Target, a Toprim domain-containing protein from Desulfurobacterium: MEREKQRKLKLWLMELKNFINRTENTIIVVEGKRDKIALKKFGIDRVYPLKGKGFHDFAQILSDEIKPQSIILITDFDPEGEIIFQKLQKIFSRYNLPIDTSFREELRKTGIKFVEEIPKRIFK

Starting nanobody, numbered sequentially along the chain: QVQLVESGGGLVQAGGSLRLSCAASGYTVSSLSHGWYRQAPGKERELVAGILNRFGVIYYADSVKGRFTISRDNAKNTVYLQMNSLKPEDTAVYYCAAYDKARKGITYWGQGTQVTVSS

Folding the sequences together gives this model.
Amino acid sequence: MEREKQRKLKLWLMELKNFINRTENTIIVVEGKRDKIALKKFGIDRVYPLKGKGFHDFAQILSDEIKPQSIILITDFDPEGEIIFQKLQKIFSRYNLPIDTSFREELRKTGIKFVEEIPKRIFK
Amino acid sequence: QVQLVESGGGLVQAGGSLRLSCAASGYTVSSLSHGWYRQAPGKERELVAGILNRFGVIYYADSVKGRFTISRDNAKNTVYLQMNSLKPEDTAVYYCAAYDKARKGITYWGQGTQVTVSS
């Protein structure tokens, strides 16, 4: 159970990194800087933290200027993170932004609660 | 220690209004994010409204948007849920929650207050 979940997490990281590397202009949206730092440790770039941003203002910039090919939404699985996820889906959908929710759903299956804890789970 | 006590539930006719209160102690309501949840018999607890202090975000479930309003009164250290245009489908036990992200996402819960909407 614990070994299987750790194996799923390693696979998830590899799949995310491969997806980012083979696609242009894909971005990852996370809650805060600590989550960005956590993913950077595995060479995963183009990560944008939400903290300090108005969600509608951010969606407007993405829609008008950045125009990403895909937006991978990855918030924590605690109650606050679930609320942010629901709110962002509604806002980004209103702006016709290309949301990917599959990576978050696969991350949930690994048992991770907080994105910033991924390095601790991998490196023990 | 953190405590949350809900009040204001009761029996109300469809179309009526209720205001739920969540009196907090052991912390300042402005320092944490809050949510209102509800649970009908035989169903899972569902989030109906949230006020996320860290992000300046208010969230409503689609089923209550436009009818319910979440707010805070810092002077009374209380979170409110104003429920207007109530429907029988809103019948549930309503729970207040506070989210403490600094303590690894600990969630504090109140005891719940019953809301019953008759047709």
């Amino acid at each position: 159970m614990e070994r299987e979940k750790q194996r799923k997490l390693k696979l998830w990281l590899m799949e995310l990194k491969n997806f980012i590397n083979r696609t242009e202009n894909t971005i990852i949206v996370v809650e805060g800087k600590r989550d960005k730092i956590a993913l950077k440790k595995f060479g995963i770039d183009r990560v944008y933290p939400l903290k300090g941003k108005g969600f509608h203002d951010f969606a407007q910039i993405l829609s008008d200027e950045i125009k990403p090919q895909s937006i991978i939404l990855i918030t924590d699985f605690d109650p606050e993170g679930e609320i942010i996820f629901q709110k962002l889906q509604k806002i980004f959908s209103r702006y016709n932004l290309p949301i990917d929710t599959s990576f978050r759903e696969e991350l949930r299956k690994t048992g991770i609660k907080f994105v910033e804890e991924i390095p601790k789970r991998i490196f023990k | 220690q953190v405590q949350l006590v809900e009040s204001g539930g009761g029996l109300v006719q469809a179309g009526g209004s209720l205001r739920l209160s969540c009196a907090a102690s052991g912390y300042t309501v402005s320092s944490l994010s809050h949510g209102w949840y509800r649970q009908a018999p035989g169903k899972e607890r569902e989030l109906v409204a949230g006020i996320l202090n860290r992000f300046g975000v208010i969230y409503y479930a689609d089923s209550v948007k436009g009818r319910f309003t979440i707010s805070r009164d810092n002077a009374k250290n209380t979170v409110y849920l104003q429920m207007n245009s109530l429907k029988p489908e809103d019948t549930a036990v309503y729970y207040c929650a506070a989210y403490d992200k600094a303590r690894k996402g600990i969630t504090y819960w109140g005891q719940g207050t019953q809301v019953t909407v008759s047709s």

Every structure and outcome here reflects a computed view of the interface rather than a laboratory measurement.

## Candidate 1

Changing binder Phe55 to His in CDR2 is predicted to be neutral. The phenyl ring lies against target Glu31, Leu50, Lys51, Phe55 and Ile84. Histidine gives up Glu31 and Ile84 but keeps the rest and adds Gly52, suggesting that a smaller, more polar ring can serve here. The starting design remains the running best.

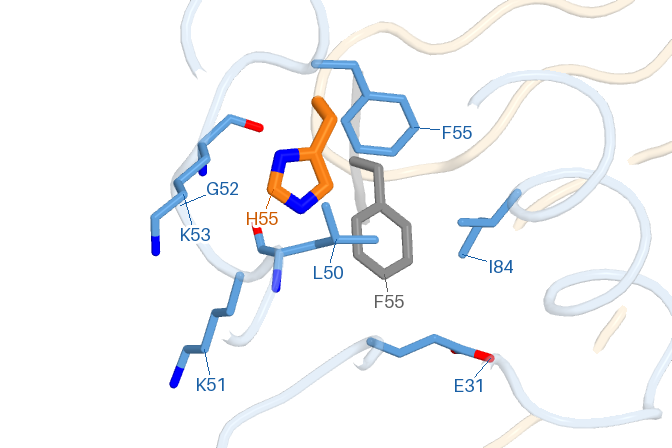
Phe55 to His near target Leu50, Lys51 and Phe55, with the old side chain gray, the new one orange and target residues blue. Each close-up shows one of several predicted models, with close polar atoms joined by dashes; the text follows the consensus of the predictions, so the two can differ.

## Candidate 2

With Tyr59 to Leu in CDR2 and Thr107 to Glu in CDR3, the binder ranks higher. Tyrosine touches only target Ile83, whereas leucine also meets Gln86, Lys87 and Lys90, plausibly fitting against the nonpolar stems of these helix residues. Glu107 settles against target Pro79, which threonine only grazes. Either change could be responsible, and both are carried forward.

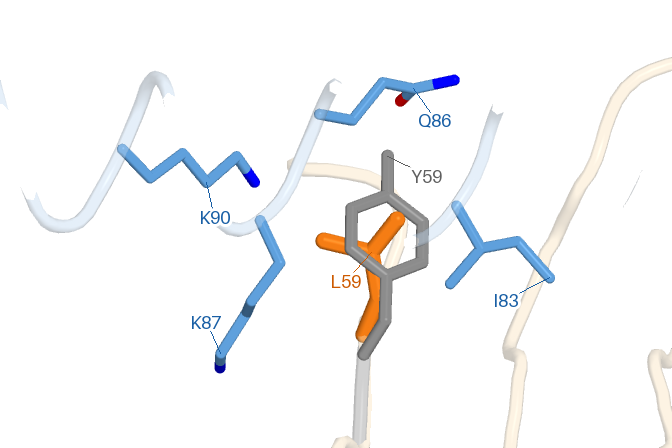
Tyr59 to Leu beside target Ile83, Gln86, Lys87 and Lys90.

## Candidate 3

Leu52 to Met and Phe55 to Met, both in the binder's CDR2, are strongly disfavored by the calculation. In the running best, Leu52 nestles among target Glu80, Ile83 and Ile84, while binder Phe55 covers the patch around target Leu50. The variant cannot be placed reliably, so its contacts are unknown. Flexible methionines may define the surface less well than a branched chain and a ring. Neither is kept.

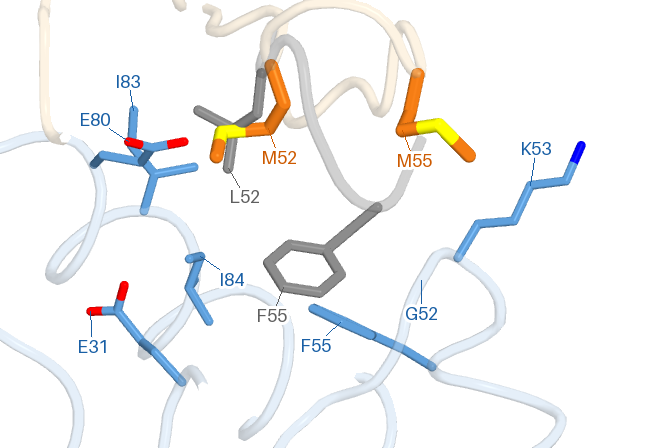
Leu52 to Met and Phe55 to Met, laid onto the earlier pose, near target Phe55, Glu80, Ile83 and Ile84.

## Candidate 4

Lys101 to Tyr and Lys104 to Met in the binder's CDR3 sharply decrease predicted affinity. Lys101 forms salt bridges with target Glu31, Asp76 and Asp78, and Lys104 with target Glu116 and Glu117. No dependable pose emerges for the variant, but removing positive charge opposite these acidic groups is a likely cause. Both lysines stay.

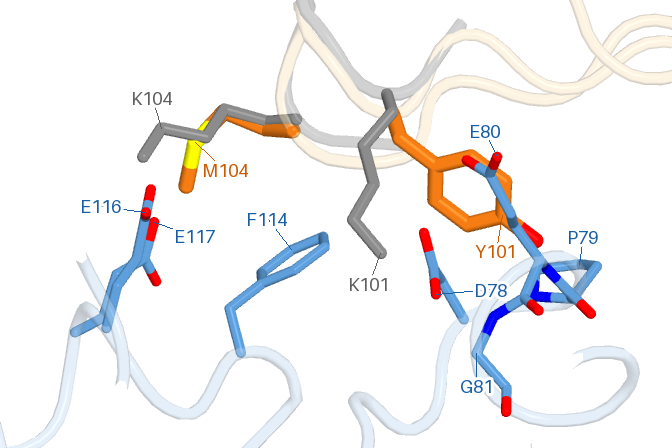
Lys101 to Tyr and Lys104 to Met, superimposed on the earlier pose, near target Asp78, Glu116 and Glu117.

## Candidate 5

Binder Glu107 to Trp ranks far lower and is dropped. Glutamate rests on target Pro79, while the tryptophan variant has no trustworthy placement. The bulky indole may not fit here, and it also removes a negative charge near target Lys113.

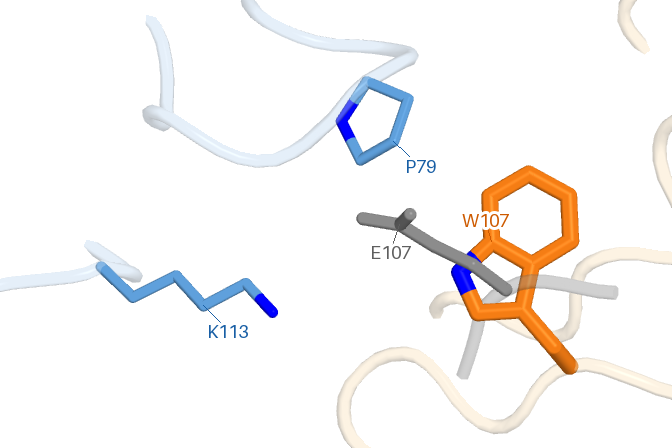
Glu107 to Trp beside target Pro79 and Lys113.

## Candidate 6

Together, Tyr99 to Trp and Ile106 to Lys in the binder's CDR3 are predicted to be beneficial. In the running best, Tyr99 touches only target Pro79. Tryptophan spans Pro79 and Ile83, a nonpolar surface suited to a broad ring, although binder Lys101 loses touch with target Phe114. Neither residue at position 106 engages the target consistently. The contacts point toward Trp99, but the changes are not separated here, and both join the running best.

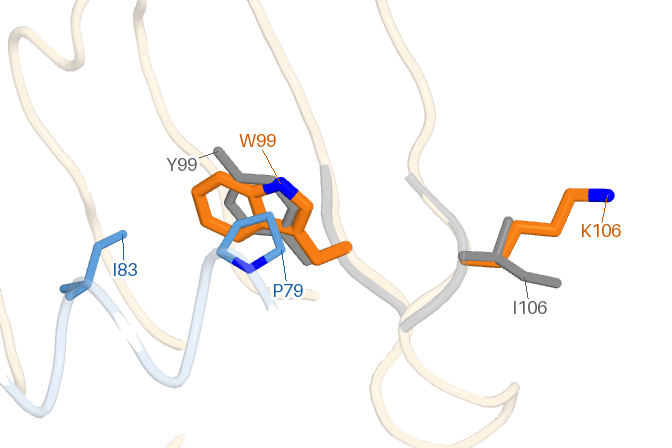
Tyr99 to Trp and Ile106 to Lys, with target Pro79 and Ile83.

## Candidate 7

After Leu32 to Lys in the binder's CDR1, the modelled interaction gets stronger. Neither side chain makes lasting contact with the target, so direct contacts do not explain the gain. Elsewhere, binder Trp99 and Lys101 now lean on target Glu80, and Trp99 hydrogen-bonds to it. The lysine may act indirectly, by shifting CDR3 or complementing the acidic site from a distance. It is carried forward.

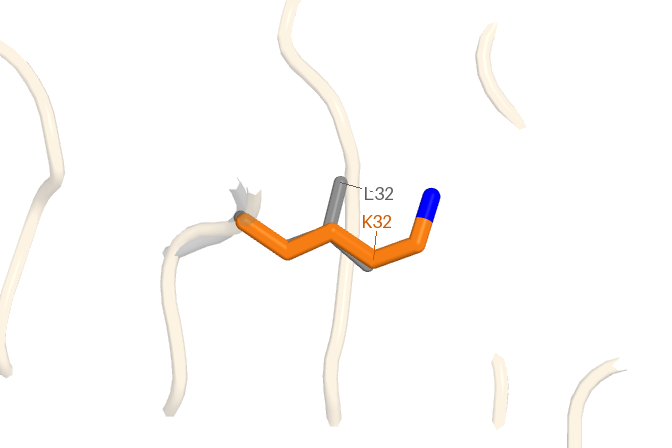
Leu32 to Lys, with no target residue close enough to draw.

## Candidate 8

Binder Leu52 to Tyr is predicted to be strongly deleterious. Leucine fits against target Glu80, Ile83 and Ile84, and with tyrosine the binding arrangement becomes uncertain. The space against this helix is probably too tight for a long, rigid ring with a polar tip. Leu52 stays.

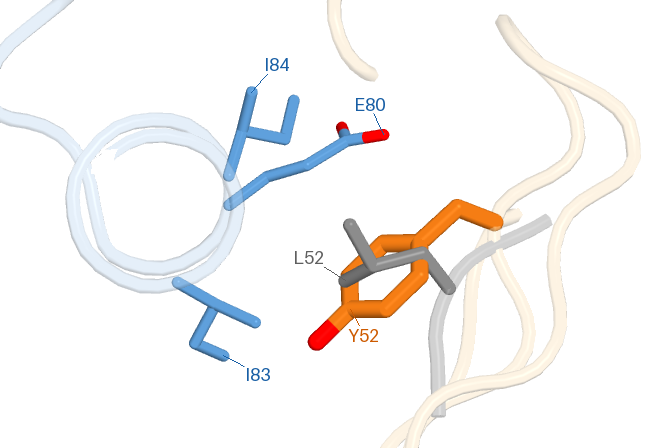
Leu52 to Tyr facing target Glu80, Ile83 and Ile84.

## Candidate 9

Combining Leu52 to Met with Arg103 to Tyr in CDR3 makes the binder rank far lower. Methionine keeps leucine's contacts with target Glu80, Ile83 and Ile84, and binder Arg54 gains packing against Glu80. Position 103 has no stable target partner either way. The contacts leave the drop unexplained, though losing leucine's shape or arginine's charge could matter. The running best is unchanged.

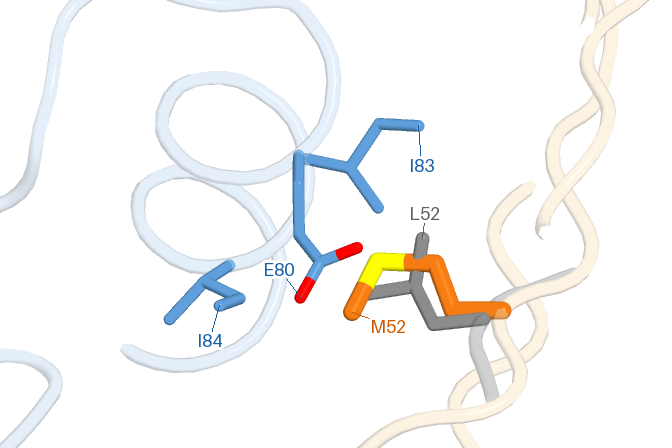
Leu52 to Met against target Glu80, Ile83 and Ile84.

## Candidate 10

Ile58 to Pro in the binder's CDR2 makes the modelled interaction much weaker. The backbone of Ile58 hydrogen-bonds to target Lys87, and proline loses that link. Neighboring contacts go too: binder Val57 leaves target Phe55 and Lys87, and binder Phe55 leaves target Leu50. Proline restricts the backbone and lacks an amide hydrogen, so it probably distorts this stretch. The change is discarded.

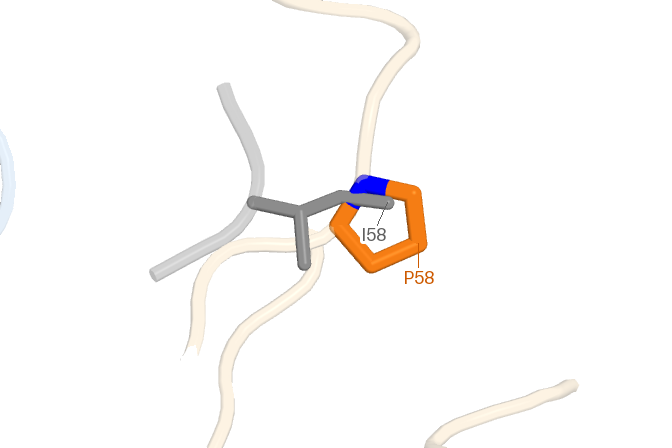
Ile58 to Pro, with no target residue near enough to be shown.

## Candidate 11

With binder Phe55 to Met alone, predicted affinity decreases. Phenylalanine sits against target Leu50, Lys51, Gly52, Phe55 and Ile84, with a backbone-to-backbone hydrogen bond to Gly52. Methionine merely brushes target Lys53, and binder Arg54 loses its salt bridges to target Glu31 and Glu80. Given histidine's neutral result, a flat ring may matter more here than hydrophobicity alone. Phenylalanine is retained.

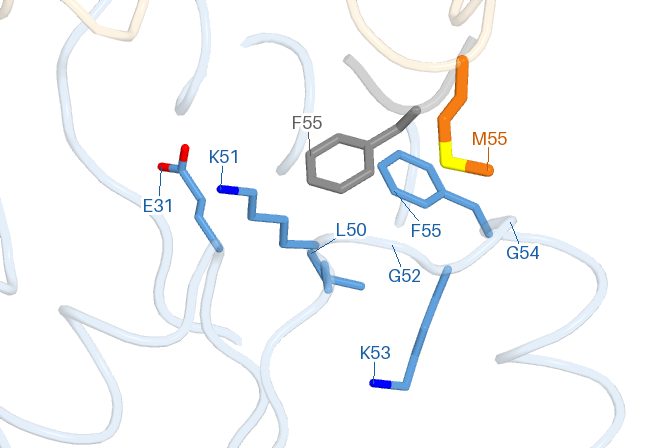
Phe55 to Met near target Leu50, Lys51, Gly52, Lys53 and Phe55.

## Candidate 12

The binder carrying Trp99 to Tyr and Glu107 to Tyr is heavily disfavored. In the running best, Trp99 covers target Pro79, Glu80 and Ile83, while Glu107 touches Pro79 and forms a salt bridge with target Lys113. The variant's position is unresolved. Since earlier designs dock with Tyr99, and Trp107 also fares badly, the likelier culprit is an uncharged aromatic at 107. Neither change is adopted.

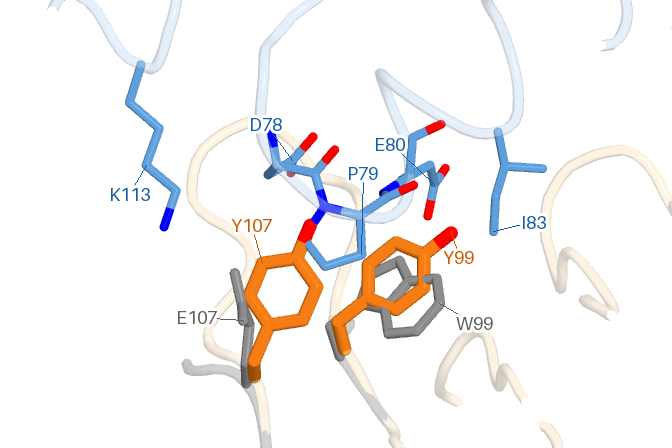
Trp99 to Tyr and Glu107 to Tyr, overlaid on the earlier pose, near target Pro79, Glu80, Ile83 and Lys113.

## Candidate 13

Leu59 to His with Trp99 to Leu in the binder is predicted to be highly deleterious. His59 preserves leucine's helix contacts and adds a hydrogen bond to target Gln86. Leu99 still meets target Pro79 and Glu80 but loses Ile83 and the hydrogen bond to Glu80. Losing the indole is a plausible cause, although a polar ring at 59 may also carry a cost. Both are set aside.

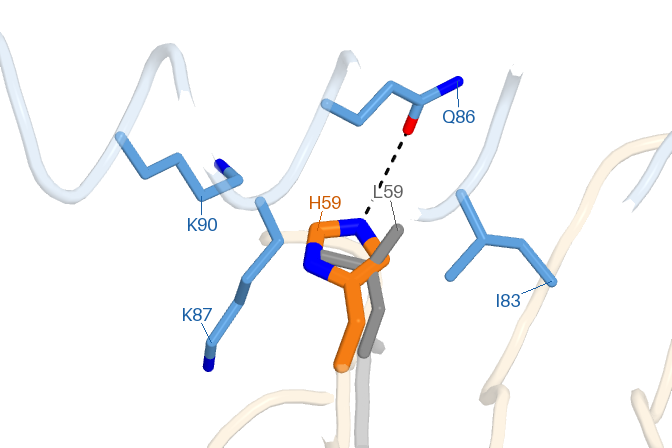
Leu59 to His alongside target Ile83, Gln86, Lys87 and Lys90.

## Candidate 14

Leu59 to Tyr and Trp99 to Tyr restore the starting residues, and the binder ranks lower. Tyr59 reaches target Ile83, Gln86 and Lys90 but misses Lys87. Tyr99 loses target Ile83 and the hydrogen bond to Glu80, and binder Glu107 no longer pairs with target Lys113. This supports Leu59 and Trp99 as a pair without showing which matters more, and both remain.

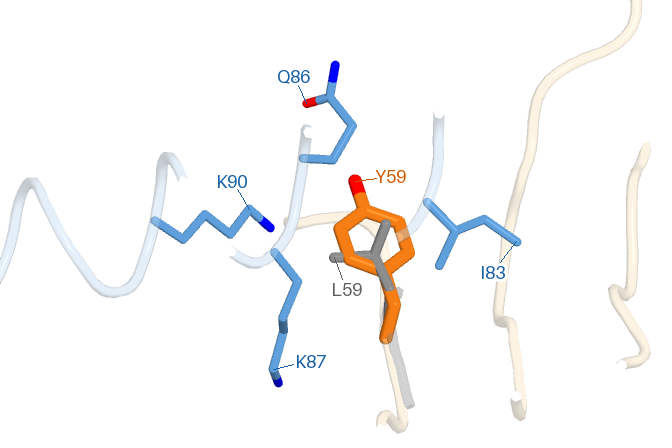
Leu59 to Tyr next to target Ile83, Gln86, Lys87 and Lys90.

## Candidate 15

With binder Val57 to Trp in CDR2 and Lys101 to Tyr in CDR3, predicted affinity decreases steeply. Trp57 adds target Ile84 and Leu88 to valine's contacts with Phe55 and Lys87. Tyr101, however, touches only target Glu80, giving up the salt bridges to Glu31, Asp76 and Asp78. Binder Lys104 takes over those to Glu31 and Asp76, but binder Arg54 loses its own bridges and Leu52 parts from target Ile84. Lost charge, crowding by tryptophan or both may outweigh the added packing. Neither change is kept.

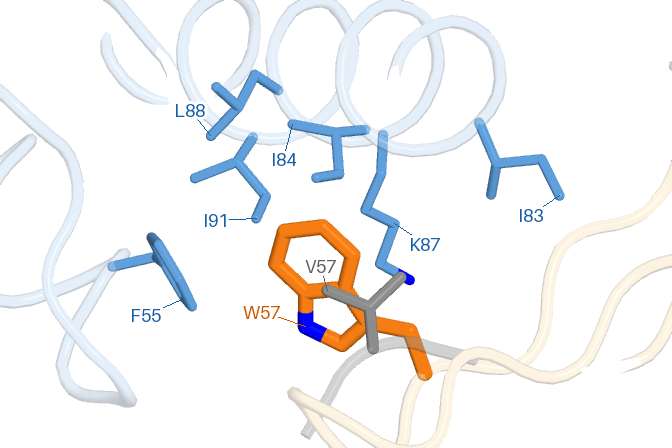
Val57 to Trp among target Phe55, Ile84, Lys87 and Leu88.

## The resulting design

The overall best is candidate 7: QVQLVESGGGLVQAGGSLRLSCAASGYTVSSKSHGWYRQAPGKERELVAGILNRFGVILYADSVKGRFTISRDNAKNTVYLQMNSLKPEDTAVYYCAAWDKARKGKEYWGQGTQVTVSS

It carries Leu32 to Lys, Tyr59 to Leu, Tyr99 to Trp, Ile106 to Lys and Thr107 to Glu. It ranks far higher than the start, with a confidently predicted interface.

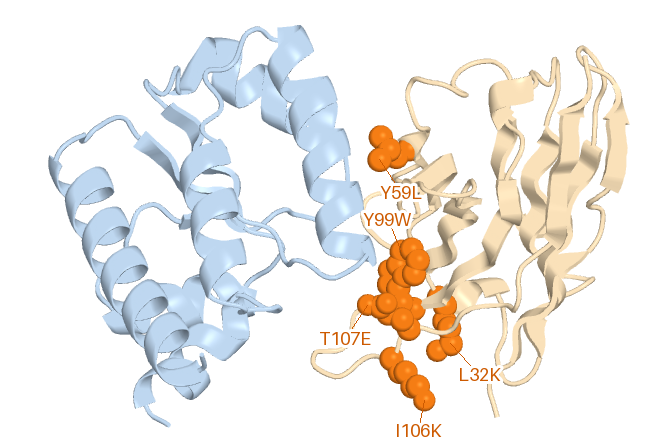
The final complex, with the target pale blue, the binder pale orange and side chains that differ from the start as orange spheres.

## What this target wants

Along the target helix from Pro79 to Lys90, the predictions favor well-fitted nonpolar side chains: binder Leu52, Val57 and Leu59, with framework Leu47, and a broad Trp99 that also hydrogen-bonds to target Glu80. Binder position 55 appears to need a ring against target Leu50 to Phe55.

They also favor complementary charge. Binder Lys101 faces target Glu31, Asp76 and Asp78, and binder Arg54 bridges target Glu31 and Glu80. Binder Glu107 and Asp62 pair with target Lys113 and Lys90, respectively. Lysine at binder position 32 is favored without a direct contact.

On the binder, the predictions argue against tyrosine at 52, methionine at 55, proline at 58 and large aromatics at 107. Methionine at 52 and removal of CDR3's positive charges also look unfavorable, though these appear only in combined changes.